# Side-chain replacements in a minibinder against BAG family molecular chaperone regulator 1

The target was BAG family molecular chaperone regulator 1 from Schistosomatidae, or possibly one domain of it.

Target sequence: MDEACCINVVFGGQKYSVPLPTGTDATLQHLMKAIESVVHVPFYKQRLIYKGRSLMDPDALISSCGLTVGSKVMVLGSVETLDPNEAEKLSKAKSTSESISSELENLSEKLRNINDSNGSEVTVNVKCTVDIMERCMRTLELLDSVRLPYDCENERTCRKQLVDTIQEFLVQADKLRGEFLKLAKTKTT

Starting binder sequence: SSEAAKERVMRPILAYFYGQKYIYEQQLKRAIARGDKAEEERLLKLSLRYDQEQDEAERRVEERFAQ

Every structure and every effect on binding described here came from a computer model's predictions of the interface, and none was measured.

## Helix 1 at the target's glycine loop

The starting binder was the first template, the design on which candidates were built and against which they were compared. The first replacement was Tyr18→Asn in binder helix 1, where the tyrosine lay against target Val10, Gly13 and Lys15. Computed binding went down sharply. The candidate could not be placed on the target with confidence, so its contacts were unknown. A short, polar asparagine probably could not cover the strand and loop surface that the ring had spanned.

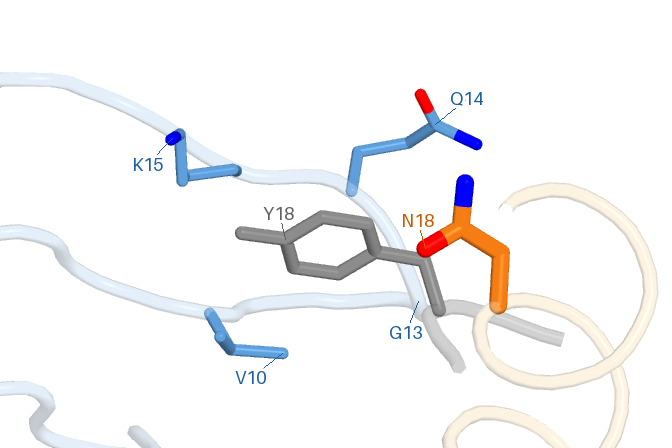
Binder Tyr18→Asn, with the old side chain in gray, the new one in orange, and target Val10, Gly13, Gln14 and Lys15 in blue. Dashes in these pictures mark polar contacts in a single prediction; the text goes by what most predictions agree on, which may be fewer bonds.

One helical turn along, Tyr22→Leu replaced a binder ring that rested on target Gly12 and Gly13. This candidate was predicted to bind far worse than the template, and no reliable complex emerged. Glycines leave the backbone exposed, and a flat ring may lie against such a surface better than a branched leucine does.

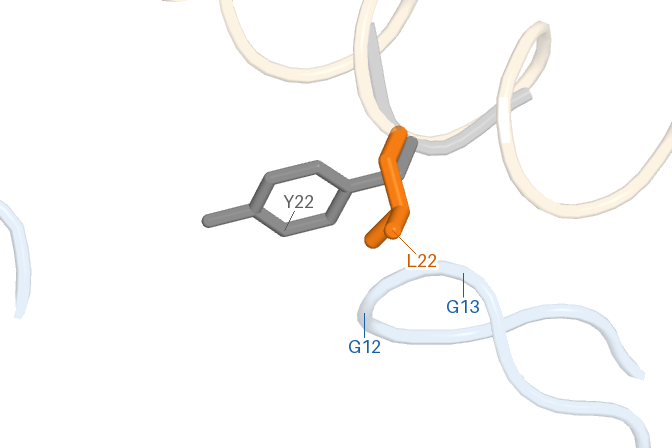
Binder Tyr22→Leu laid onto the template's pose, with target Gly12 and Gly13.

## The binder's acidic side chains

In helix 2, Glu40→Lys reversed the charge of a binder residue that formed a salt bridge with target Arg47. The calculation strongly disfavored it and left the binder's position uncertain. The likely cause was that attraction to the arginine had given way to repulsion between positive charges.

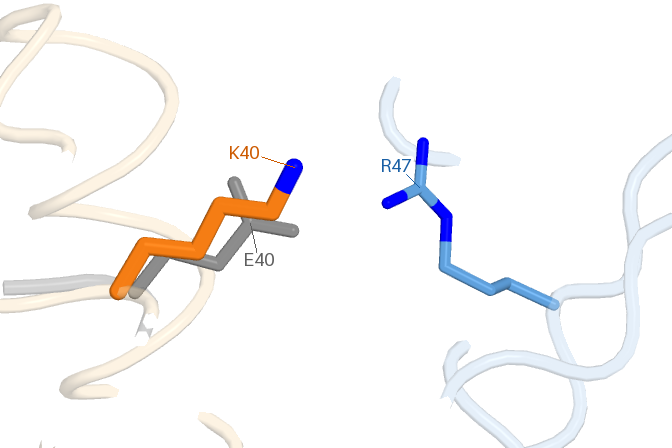
Binder Glu40→Lys overlaid on the template's pose, with target Arg47.

Asp51→Ser, also in helix 2, exchanged an aspartate that only grazed target Lys72. Predicted affinity decreased. The serine made no consistent contact with the target, while binder Lys29 left target Leu76 and hydrogen-bonded to the backbone of target Gly77. Charges attract without close contact, so the aspartate may have helped simply by sitting near the lysine.

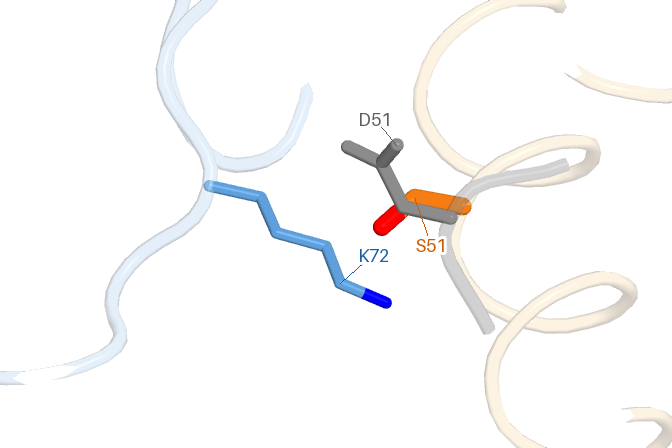
Binder Asp51→Ser near target Lys72.

Glu25→Leu altered a helix 1 glutamate that hydrogen-bonded to the backbone of target Gly12 and pressed against target Gly12, Met74 and Leu76. The candidate scored far below the template, with no trustworthy binding arrangement. Leucine might suit the nonpolar neighbors, but its side chain cannot accept a hydrogen bond, which suggested that the polar link to the loop mattered.

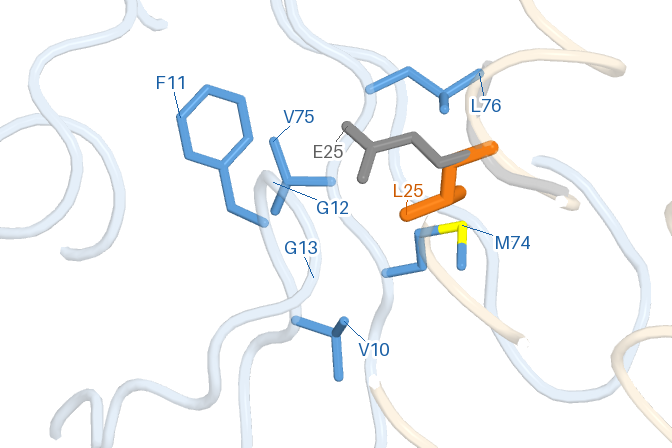
Binder Glu25→Leu laid onto the template's pose, with target Val10 through Gly13 and Met74 through Leu76.

Back in helix 2, Asp55→Leu put a nonpolar side chain where the binder had a salt bridge to target Lys72. Computed binding fell steeply, and the model could not settle on a placement. The replacement probably deprived the lysine of an important charged partner. The starting binder remained the template.

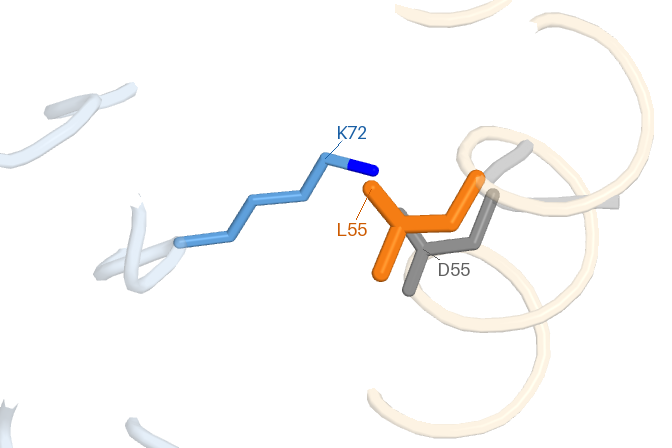
Binder Asp55→Leu superimposed on the template's pose, with target Lys72.

## Helix 1 over target Val10 and Met74

Lys21→Leu changed a binder lysine that leaned on Val10 and Met74, both in strands of the target. Predicted affinity was about the same, and the template was kept. Leucine touched the same residues, while target Lys72 gained a salt bridge with binder Asp51 and lost the one with binder Glu58. Binder Lys21 had apparently contributed through its hydrocarbon stem, which leucine could imitate.

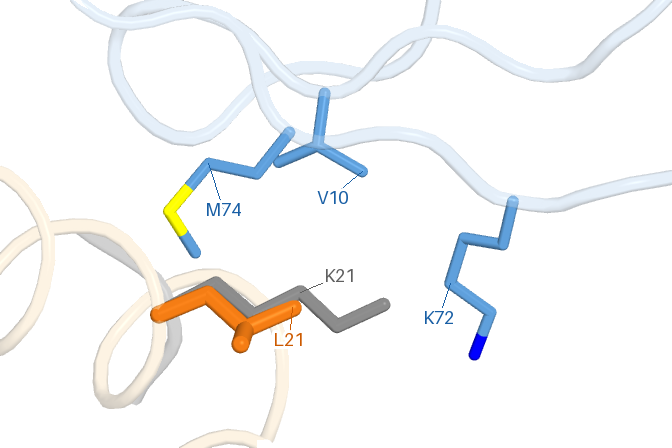
Binder Lys21→Leu with target Val10, Lys72 and Met74.

Lys21→Arg retained the positive charge at this site over target Val10 and Met74, but on a longer side chain with a broader tip. The candidate scored roughly level with the template and was not carried forward. Arginine stayed against target Val10 but no longer touched Met74. The position seemed to tolerate different side chains with some nonpolar length, whether positively charged or neutral.

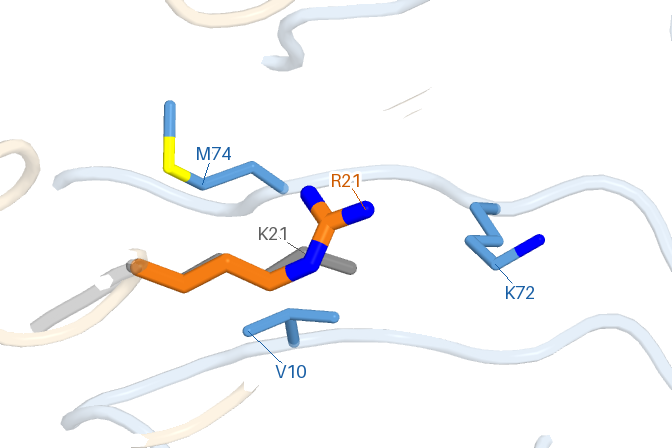
Binder Lys21→Arg with target Val10, Lys72 and Met74.

## The target's Lys51 loop and the nearby strands

In binder helix 2, Leu48→Tyr replaced a leucine that contacted target Lys51. The calculation favored this candidate, and it became the template. Tyrosine lay against both Lys51 and Gly52 of the target loop, although binder Lys29 lost its contact with target Leu76. Fuller coverage of the loop, by a side chain with some polar character, may have accounted for the gain.

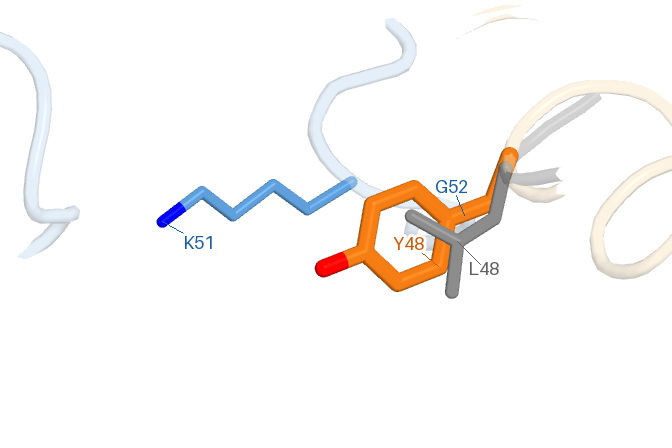
Binder Leu48→Tyr with target Lys51 and Gly52.

On the template now carrying Tyr48, Leu28→His changed a helix 1 residue that sat against target Leu76. Predicted affinity decreased greatly, and no dependable pose was found. Two leucines make a well-matched hydrophobic contact, and burying a polar imidazole there was probably costly.

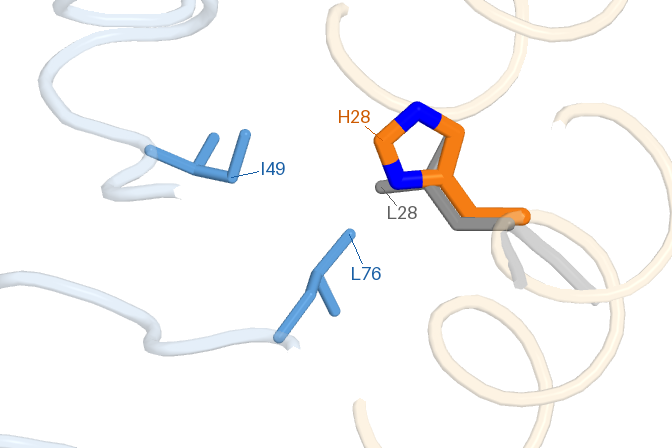
Binder Leu28→His laid onto the template's pose, with target Ile49 and Leu76.

Asp51→Trp brought a large ring to helix 2, where the aspartate still only brushed target Lys72. The candidate was predicted to bind worse. Tryptophan did rest against the lysine, while binder Tyr18 lost contact with target Gly13. Since both a small and a large neutral residue had been disfavored here, the missing negative charge was a likelier explanation than size.

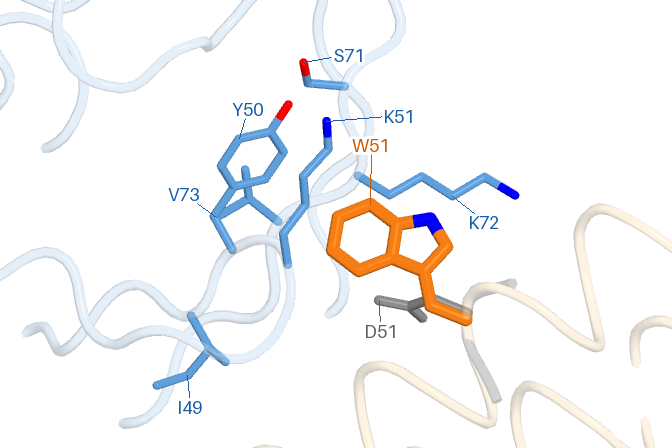
Binder Asp51→Trp with target Ile49 through Lys51 and Ser71 through Val73.

## Around target Gly12, Gly52 and Met74

Glu25→Ile replaced the helix 1 glutamate, which in this template hydrogen-bonded to the backbone of target Gly12 and Gly13 and touched target Leu76. Computed binding went down by a wide margin. The binder shifted, leaving isoleucine in only glancing contact with target Met74, Leu76 and Asn154. Binder Tyr18 came away from target Val10, Gln14 and Lys15, and binder Tyr22 met target Asn154. Binder Lys29 reached target Val79 and hydrogen-bonded to the backbone of target Ser78. Together with the leucine result, this suggested that the glutamate's hydrogen bonding held helix 1 in register.

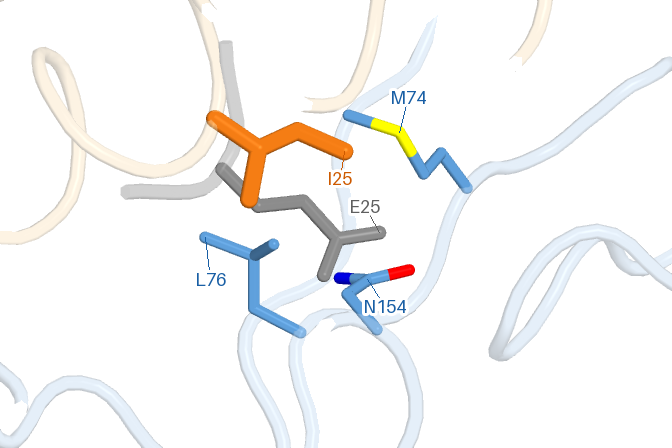
Binder Glu25→Ile, with the template laid onto the candidate's pose, beside target Met74, Leu76 and Asn154.

Tyr48→Asn put a small amide in place of the binder ring that covered target Lys51 and Gly52. The calculation showed no clear preference, so tyrosine stayed. Asparagine touched the same loop residues, implying that an aromatic ring was not required. Both side chains had a polar group and reached target Gly52, and either feature may have set them apart from leucine.

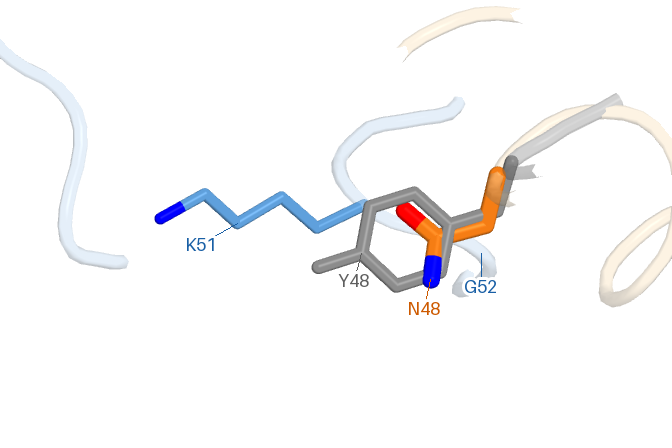
Binder Tyr48→Asn with target Lys51 and Gly52.

Tyr24→Ile changed a helix 1 residue that had touched target Met74 in the starting binder but had no persistent target contact in the current template. The candidate scored above the template and took its place. Isoleucine only skimmed target Met74. Meanwhile, binder Tyr18 lost contact with target Gly13 and Gln14, and binder Glu25 lost its hydrogen bond to target Gly13. These contacts did not explain the improvement.

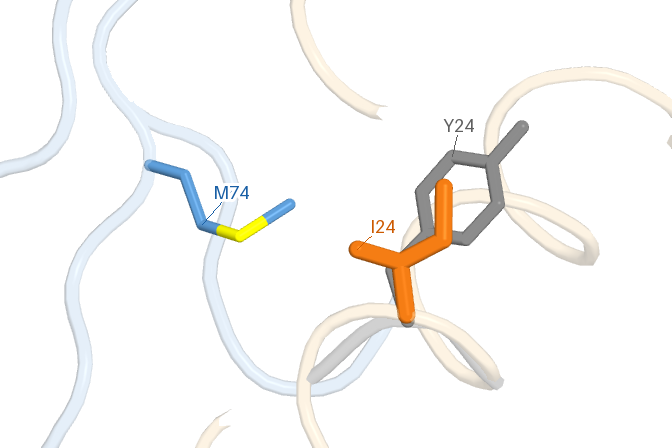
Binder Tyr24→Ile near target Met74.

## The ends of helix 1

With Ile24 and Tyr48 in the template, Ala5→Glu added a negative charge near the binder's amino terminus, where alanine made no lasting contact with the target. Computed binding was essentially unchanged, and alanine was retained. The glutamate did not engage the target either, presumably because it lay too far from the interface.

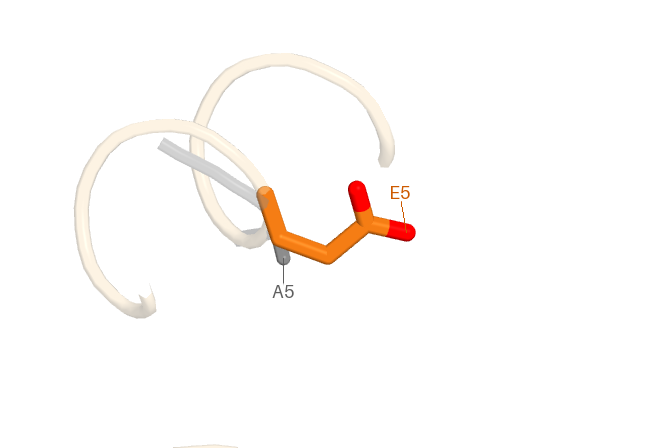
Binder Ala5→Glu, with no target residue close enough to be drawn.

At the other end of the helix, Arg34→Ser removed a positive charge from a binder site that also lacked a regular partner on the target. The candidate was predicted to bind about as well as the template, which was kept. Serine likewise stayed clear of the target, so the length and charge of this side chain probably mattered little.

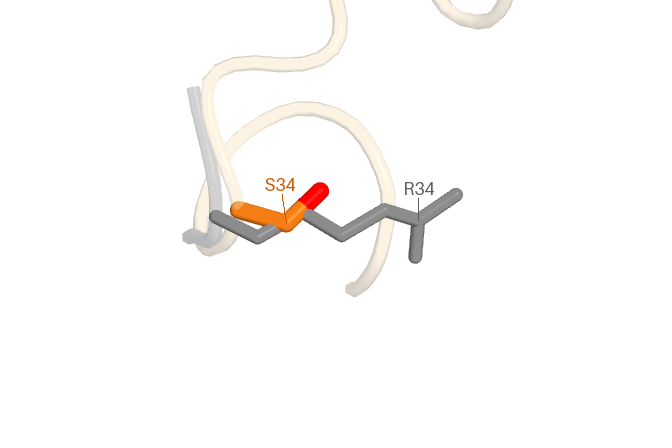
Binder Arg34→Ser, with no target residue near enough to be shown.

## The interface as a whole

The best design of the series carried Tyr24→Ile and Leu48→Tyr. It was predicted to bind far better than the starting binder, and its interface was modelled with confidence.

Final binder sequence: SSEAAKERVMRPILAYFYGQKYIIEQQLKRAIARGDKAEEERLLKLSYRYDQEQDEAERRVEERFAQ

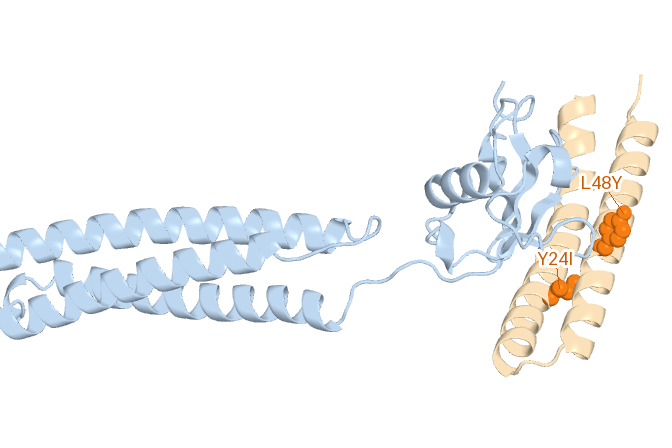
The whole final complex, with the target in pale blue, the binder in pale orange, and the side chains from Tyr24→Ile and Leu48→Tyr as orange spheres.

On binder helix 1, the predictions favored broad rings around the target's glycine loop, with Tyr18 on target Val10 and Lys15, and Tyr22 on target Gly12 and Gly13. They also favored a hydrogen-bond acceptor, Glu25, at the backbone of target Gly12, and a hydrophobic Leu28 against target Leu76. Isoleucine was preferred to tyrosine at binder position 24, for reasons that remained unclear.

On helix 2, the predictions favored acidic residues opposite the target's positive charges, with Glu40 facing target Arg47, and Asp51 and Asp55 near target Lys72. At binder position 48, tyrosine and asparagine served about equally against target Lys51 and Gly52. Binder Lys29, Ile32, Leu44, Gln54 and Glu58 also contacted the target, but they were never replaced, so their importance went untested.

Binder positions 5, 21 and 34 tolerated the replacements tried. The changes to avoid, according to the predictions, were trading the rings at binder positions 18 and 22 for smaller side chains, making position 25 nonpolar, putting a polar ring at 28, and removing or reversing the negative charge at 40, 51 or 55.